Interviewer: The target is large ribosomal subunit protein uL23 from Methanococcus maripaludis: MDAFDVIKTPIVSEKTMKLIEEENRLVFYVERKATKADVRAAIKELFDAEVADINTSITPKGKKKAYITLKDEYNAGEVAASLGIY

The starting nanobody, numbered sequentially along its chain, is: EVQLVESGGGLVKPGGSLRLSCAASGFPLGARNMFWFRQAPGKEREFVSAIYSSGRTKYADSVKGRFTISRDNAKNSLYLQMNSLRAEDTAVYYCVTFRVEFGELFYYWGQGTLVTVSS

Computed backbone of the complex, before any changes:
């Protein structure tokens, strides 16, 4: 699956900003049909980052959330900065 | 406003070279992850190359060793040097970036520049 079709939009809130800083974790809405393997590949292609762990859930509105923890060699804050998140 | 304008495409013989340019405006190009994609007629778009804000580069296997991505932050421009061109490199080439605005992810594509590799 094309990486641009997998990653839909970051979830930006006070809670998710703490996840970035404290847990090296990003939260995105992703394509409903995307697998964890698709998400891992997309993060590597779009941000040049390796994933340590992925957790997904479906919201009541049917959107898929992905909680993406990067490997320690990578910084979720730098990924967020490349997106223009502050 | 974010704008990307590609240029440098044209007709070239197999084995030849071209240099594509992408002029960016509305944002500092060096702070973003920048990409080249291409789309041949009747095919899905495909990744060609990336240069990340870190300065690291990446290439599709089909172009590795033949294409070189670079940027010039003073000119706010992205480049793709294409050597040893083959017929299968014929496509419209796009400069691409993305950023979050108002909590939403936007992909920005240039208009594209046509590269034709033909005898």
């Amino acid at each position: 699956m094309d990486a641009f079709d997998v990653i839909k939009t970051p979830i930006v809130s006070e809670k998710t900003m703490k996840l970035i800083e404290e847990e090296n974790r990003l939260v995105f809405y992703v394509e409903r049909k995307a697998t964890k393997a698709d998400v891992r590949a997309a993060i590597k292609e779009l941000f040049d980052a390796e994933v340590a762990d992925i957790n997904t859930s479906i919201t009541p509105k049917g959107k898929k959330k992905a909680y993406i923890t990067l490997k320690d060699e990578y910084n979720a804050g730098e990924v967020a900065a490349s997106l223009g998140i502050y | 406003e974010v704008q990307l304008v590609e240029s440098g495409g044209g007709l070239v013989k197999p084995g030849g070279s071209l240099r594509l340019s992408c002029a960016a405006s509305g944002f500092p190009l060096g702070a973003r992850n920048m990409f080249w994609f291409r789309q041949a007629p009747g095919k899905e778009r495909e990744f060609v190359s990336a240069i990340y804000s870190s300065g690291r580069t990446k290439y599709a296997d089909s172009v590795k060793g033949r294409f070189t991505i670079s940027r010039d932050n003073a000119k706010n421009s992205l480049y793709l040097q294409m050597n040893s061109l083959r017929a299968e490199d014929t496509a419209v080439y796009y400069c691409v970036t993305f950023r979050v605005e108002f909590g939403e992810l936007f992909y920005y594509w240039g208009q594209g520049t046509l590269v034709t590799v033909s005898s």

How does it sit?

Designer: Its Tyr52 in CDR2 lies against target residues Glu45 to Asp48. Its Phe37, Val96, Tyr107 and Trp109 surround target Phe4, while Val100 and Leu105 in CDR3 make backbone hydrogen bonds to target Leu83 and Thr9. Every structure and effect on binding here is computed, not measured.

Interviewer: The first design swaps Tyr52 to Gly and Leu105, which rests on target Lys8 and Thr9, to Glu. Is it a predicted improvement?

Designer: No, a large step backward, with no reliable binding pose. Losing the ring and charging a packing position could each be responsible.

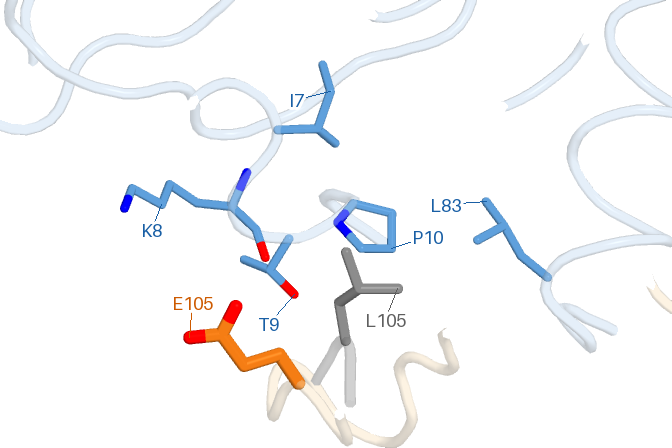
Leu105 to Glu, overlaid on the earlier pose near target Lys8 and Thr9, with the old side chain gray, the new orange and the target blue. In every panel, a dashed line is a polar contact in that particular model; the discussion ignores those that don't recur across predictions.

Interviewer: Take Phe98 to Pro and Arg99 to Leu. The ring contacts target Leu46, Phe47 and Leu83, and the arginine grazes Leu83. Does binding suffer?

Designer: It doesn't; predicted binding improves, and this becomes the parent for further swaps. Pro98 keeps only target Leu83, and Leu99 brushes Leu83 and Gly84. Contacts don't explain the gain, though proline may stiffen the loop.

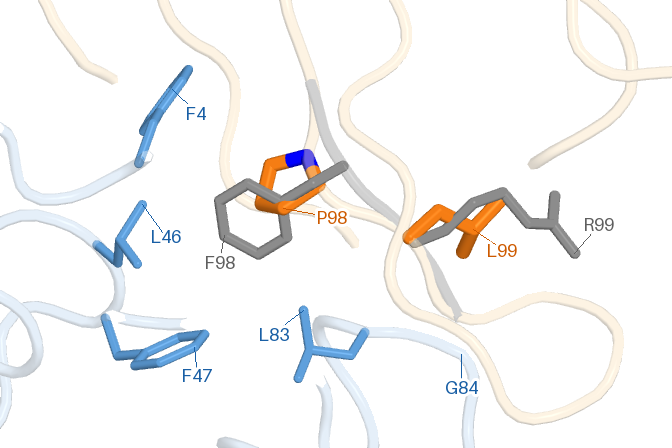
Phe98 to Pro and Arg99 to Leu near target Leu46, Phe47 and Leu83.

Interviewer: Next come Asn33 to Val, Pro98 to Ile, Leu99 to Phe and Val100 to Thr. Asn33 hydrogen-bonds to target Leu46's backbone, and Val100 nestles among target Pro10, Leu83 and Ile85. Is this weaker?

Designer: Yes, predicted far weaker, without a dependable pose. Possibly it hurts to remove a hydrogen bond while putting a hydroxyl among nonpolar residues.

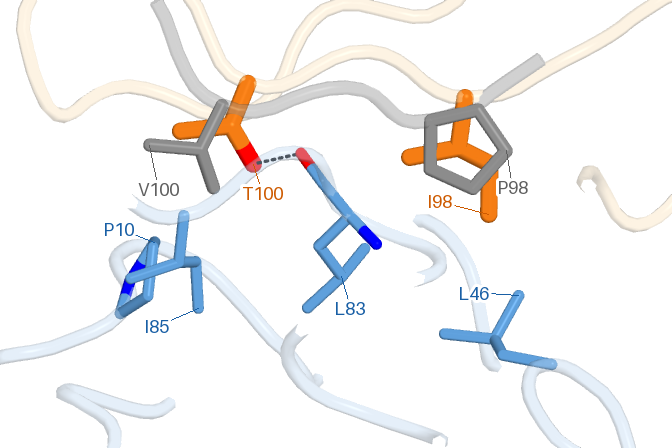
Val100 to Thr and Pro98 to Ile near target Pro10, Leu83 and Ile85.

Interviewer: Does Tyr52 to Asn with Ser54 to Lys beat the parent? The tyrosine hydrogen-bonds to target Glu45's backbone, while the serine has no lasting contact.

Designer: No, the prediction is much worse and the placement uncertain. Asparagine probably cannot cover the surface the ring does.

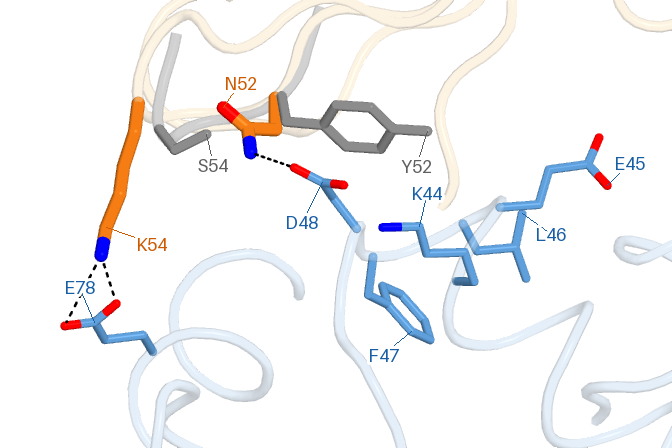
Tyr52 to Asn and Ser54 to Lys near target Lys44 through Asp48.

Interviewer: Assess Val96 to Thr, against target Phe4, with Leu99 to Lys, at the edge of target Leu83. Is binding damaged?

Designer: It is; modelled binding suffers. Thr96 still meets target Phe4, but binder Arg45 loses its salt bridge to target Asp2, and Tyr107 its hydrogen bond to target Ile7. A polar group may suit Phe4 poorly.

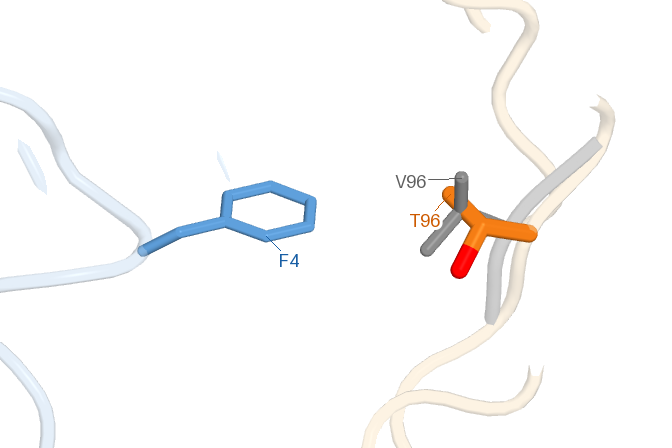
Val96 to Thr beside target Phe4.

Interviewer: Arg32 hydrogen-bonds to target Ala81's backbone, and Arg56 forms a salt bridge with target Asp48. Do Arg32 to Val and Arg56 to Asn weaken binding?

Designer: No, it is predicted stronger, and both carry forward. Val32 grazes target Ser82, and Asn56 hydrogen-bonds to Asp48. Removing a positive charge near target Lys44 may help.

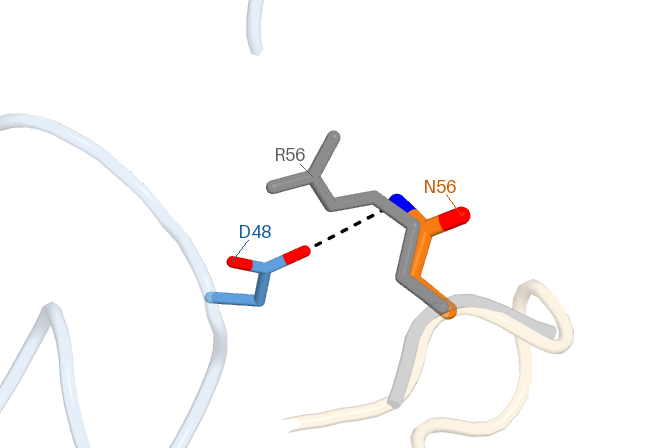
Arg56 to Asn beside target Asp48.

Interviewer: Is Ser53 to Ala with Phe102 to Asp an improvement? Only the serine reaches the target, brushing Ser82.

Designer: No, the prediction is roughly equal, so the parent stays. Neither new residue makes lasting contact, which probably explains the indifference.

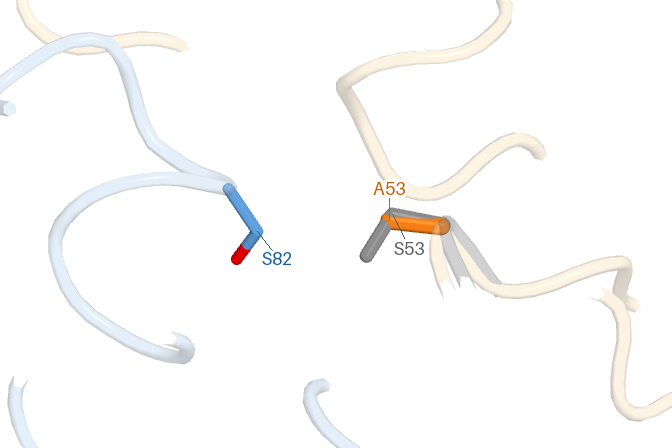
Ser53 to Ala near target Ser82.

Interviewer: Now Ser53 to Ala accompanies Tyr52 to Asn, replacing the ring on target Glu45 through Asp48. Does that damage binding?

Designer: It does; computed binding falls sharply, and no credible pose emerges. Since the alanine is tolerated in the previous design, tyrosine loss is the likelier cause.

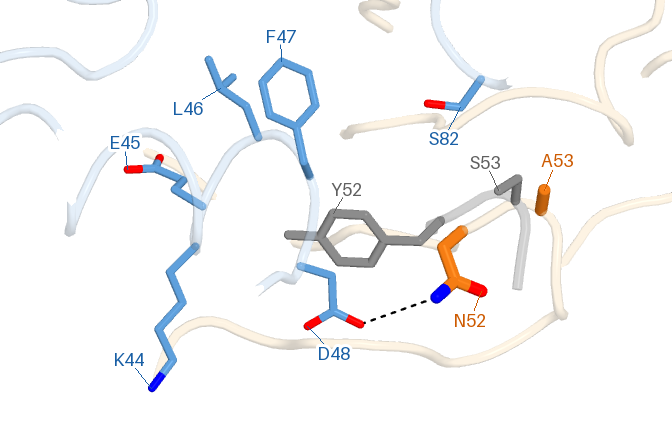
Tyr52 to Asn and Ser53 to Ala near target Glu45, Asp48 and Ser82.

Interviewer: Consider Ala31 to Leu, Glu101 to Val, Phe102 to Asp and Phe106 to Ile. Only Ala31 makes contact, lightly, with target Ala81 and Ser82. Is this weaker?

Designer: No, predicted binding is about unchanged, and the parent stays. Leu31 skims the same residues and the others remain uninvolved, so these positions seem permissive.

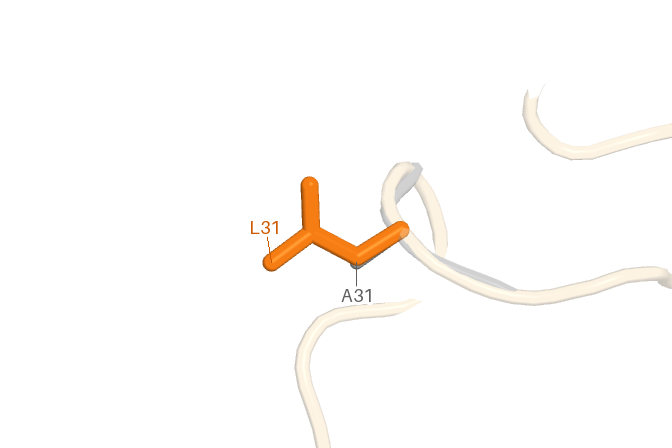
Ala31 to Leu, with no target residue close enough to draw.

Interviewer: Do Val96 to Ile and Leu99 to Val, beside target Phe4 and Leu83 respectively, improve on the parent?

Designer: No, they are a large predicted setback. Both contacts persist, but Trp109 leaves target Phe4 and Asn33 loses a hydrogen bond to target Ser82. Extra bulk may crowd the cluster around Phe4.

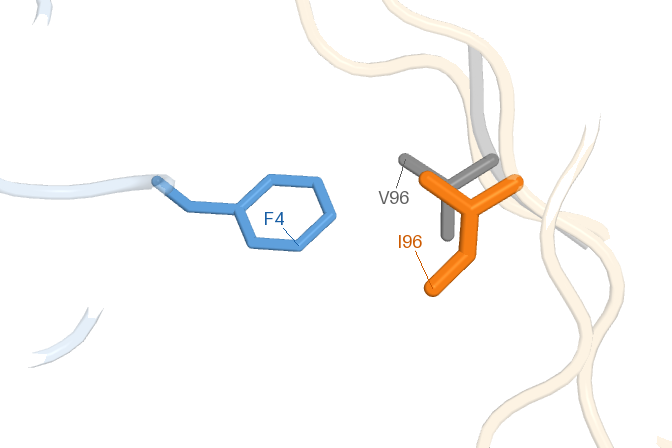
Val96 to Ile beside target Phe4.

Interviewer: Asn56 bonds to target Asp48, and Tyr107 lies on target Phe4 while bonding to Ile7's backbone. Do Asn56 to Gln and Tyr107 to Gln hurt?

Designer: They do; expected binding drops. Gln56 only grazes Asp48. Gln107 contacts Phe4 and bonds to its backbone, and Pro98 joins it there, but Trp109's packing and Arg45's salt bridges disappear. Both amide reach and aromatic packing may matter.

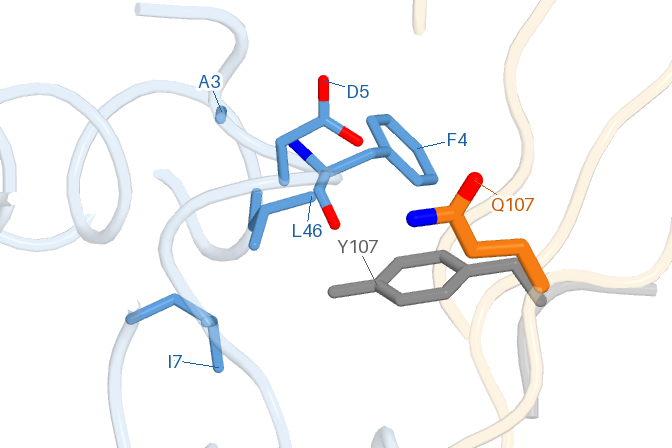
Tyr107 to Gln near target Phe4 and Ile7.

Interviewer: Next are Asn56 to Tyr, Val96 to Leu, Val100 to Tyr and Leu105 to Val. The old residues meet target Asp48, Phe4, Leu83 and Ile7 through Thr9, respectively. Is binding weaker?

Designer: Yes, far weaker in the model. Tyr56 trades a hydrogen bond for packing, Tyr100 adds target Val12, and Val105 shifts to target Pro10 and Leu83. Leu96 keeps Phe4 while Trp109 loses it. The altered sizes probably disturb the fit.

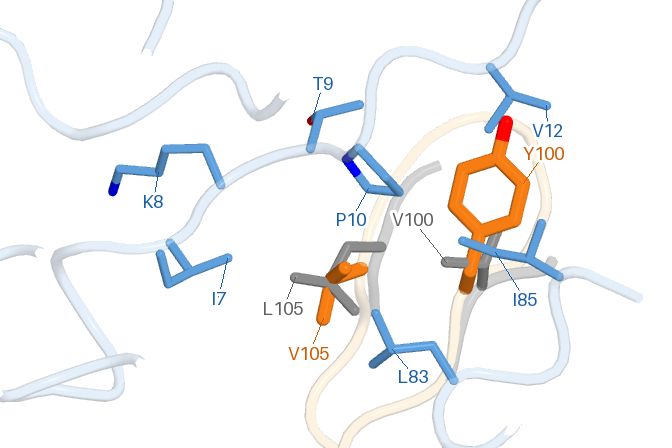
Val100 to Tyr and Leu105 to Val near target Pro10, Val12 and Leu83.

Interviewer: Take Ala31 to Arg, Ser53 to Ala, Glu101 to Thr and Glu104 to Ile. The first two brush target Ser82, Glu101 has no stable contact, and Glu104 grazes target Thr9. Is this an improvement?

Designer: Yes, a predicted improvement, and the new parent. Those light contacts persist and Arg45 loses its salt bridges to target Asp2 and Asp5, so the contacts leave the gain unexplained.

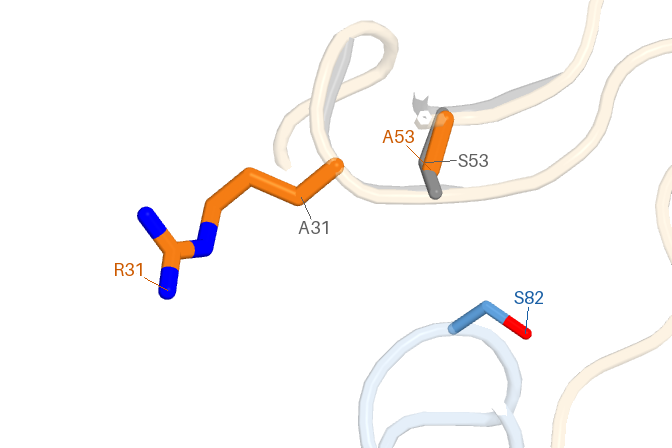
Ala31 to Arg and Ser53 to Ala near target Ser82.

Interviewer: Assess Phe35 to Glu with Val96 to Leu. Both old residues touch target Phe4, and Phe35 also covers target Leu46. Is there damage?

Designer: There is; predicted binding suffers badly. Leu96 keeps Phe4, but Glu35 merely skims Leu46. A carboxylate is probably a poor partner for this nonpolar patch, though the leucine may contribute.

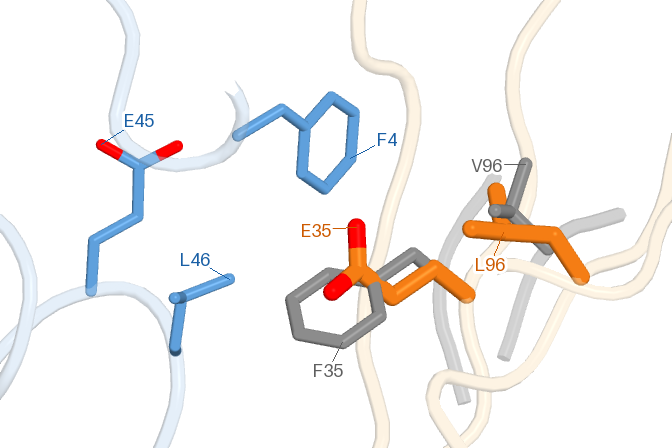
Phe35 to Glu and Val96 to Leu near target Phe4 and Leu46.

Interviewer: Do Arg31 to Lys, near target Ser82, and Tyr107 to Val, on target Phe4 and Ile7, make a weaker binder?

Designer: Yes, weaker by prediction. Lys31 keeps the same light contacts. Val107 still meets Phe4, but the hydrogen bond to Ile7 is gone, a plausible cause.

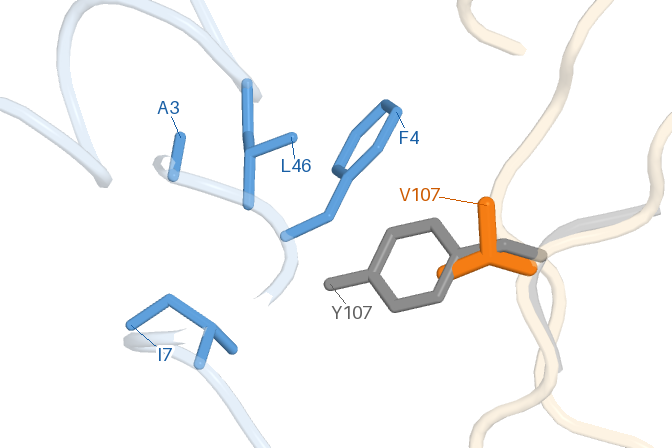
Tyr107 to Val near target Phe4 and Ile7.

Interviewer: Consider Phe35 to Arg, Ala53 to Gln, Leu99 to Val and Val100 to Leu. Phe35 and Val100 sit on the target's Phe4 and Leu83 patches, and the others graze its Ser82. Is this better?

Designer: No, the prediction is far worse. Arg35 keeps the packing and adds hydrogen bonds to the target backbone, but Leu100 loses target Leu83 and Ile85, and Val96 leaves Phe4. The new bonds apparently cannot compensate.

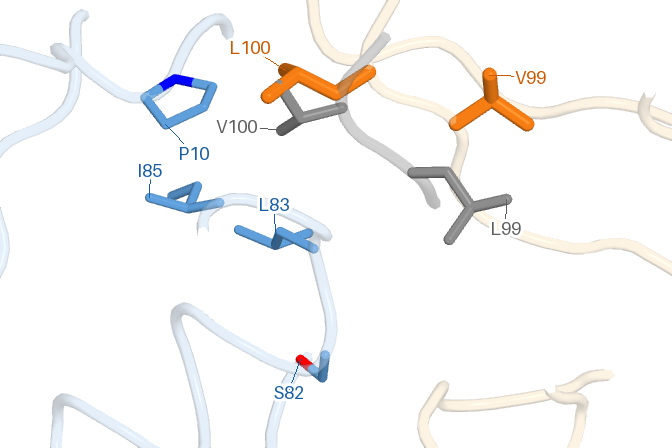
Val100 to Leu and Leu99 to Val near target Pro10, Leu83 and Ile85.

Interviewer: Tyr52 and Lys58 bond to the target backbone at Glu45 and Lys44. Do Tyr52 to Thr and Lys58 to Glu harm binding?

Designer: They do, severely in the model, leaving no trustworthy pose. Glutamate might complement target Lys44, but presumably cannot offset the missing ring.

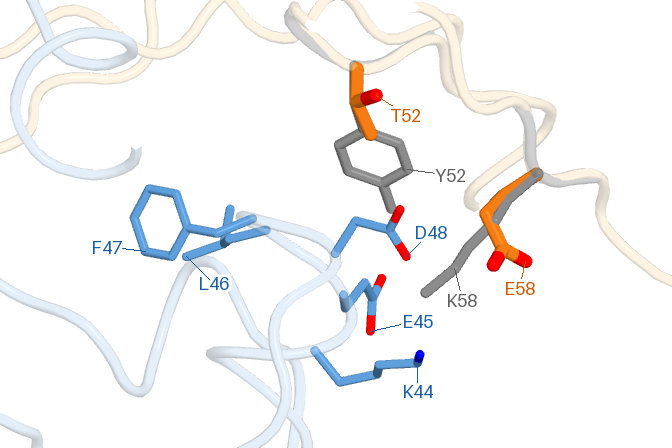
Tyr52 to Thr and Lys58 to Glu, overlaid on the earlier pose near target Lys44 through Asp48.

Interviewer: Arg31 skims target Ala81 and Ser82, and Gly103 skims target Thr9 and Pro10. Do Arg31 to Val and Gly103 to Trp weaken binding?

Designer: Yes, it is predicted weaker. Val31 keeps those contacts and Trp103 reaches target Val12. The loop may need glycine's flexibility.

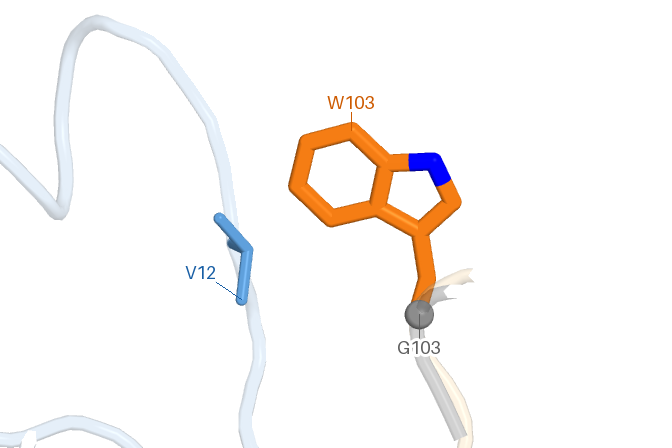
Gly103 to Trp beside target Val12.

Interviewer: Which design comes out best?

Designer: The one carrying Ala31 to Arg, Arg32 to Val, Ser53 to Ala, Arg56 to Asn, Phe98 to Pro, Arg99 to Leu, Glu101 to Thr and Glu104 to Ile. It has a confidently modelled interface and is predicted to bind far better than the start: EVQLVESGGGLVKPGGSLRLSCAASGFPLGRVNMFWFRQAPGKEREFVSAIYASGNTKYADSVKGRFTISRDNAKNSLYLQMNSLRAEDTAVYYCVTPLVTFGILFYYWGQGTLVTVSS

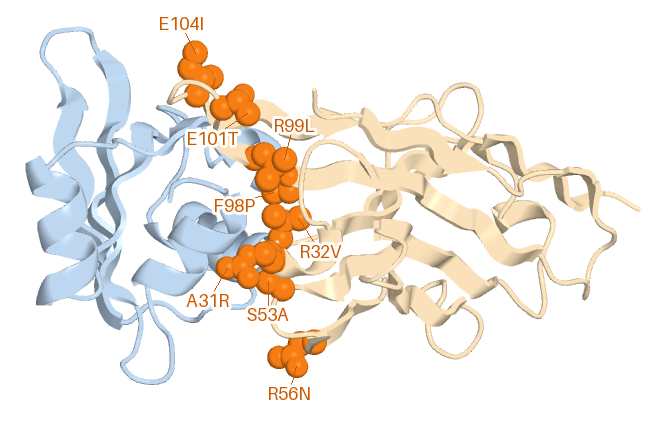
The final complex, with the target pale blue, the binder pale orange and side chains that differ from the start as orange spheres.

Interviewer: What does this target want from a binder?

Designer: The predictions favor close nonpolar packing secured by hydrogen bonds to the target backbone. Binder Tyr52 is the clearest case, since every design replacing it loses a reliable pose. Around target Phe4, they favor aromatic Phe35, Phe37, Tyr107 and Trp109 with a small, nonpolar Val96. Val100 suits the target's Pro10, Leu83 and Ile85, and Leu105 its Ile7 through Pro10. The short amides Asn33 and Asn56 supply hydrogen bonds.

They disfavor charge at binder position 35, extra bulk or polarity at 96 and 100, and removing the tyrosines at 52 and 107. Peripheral positions such as 31, 53, 101 and 102 look freer to vary. Because the swaps come in groups, each single-position preference remains an inference.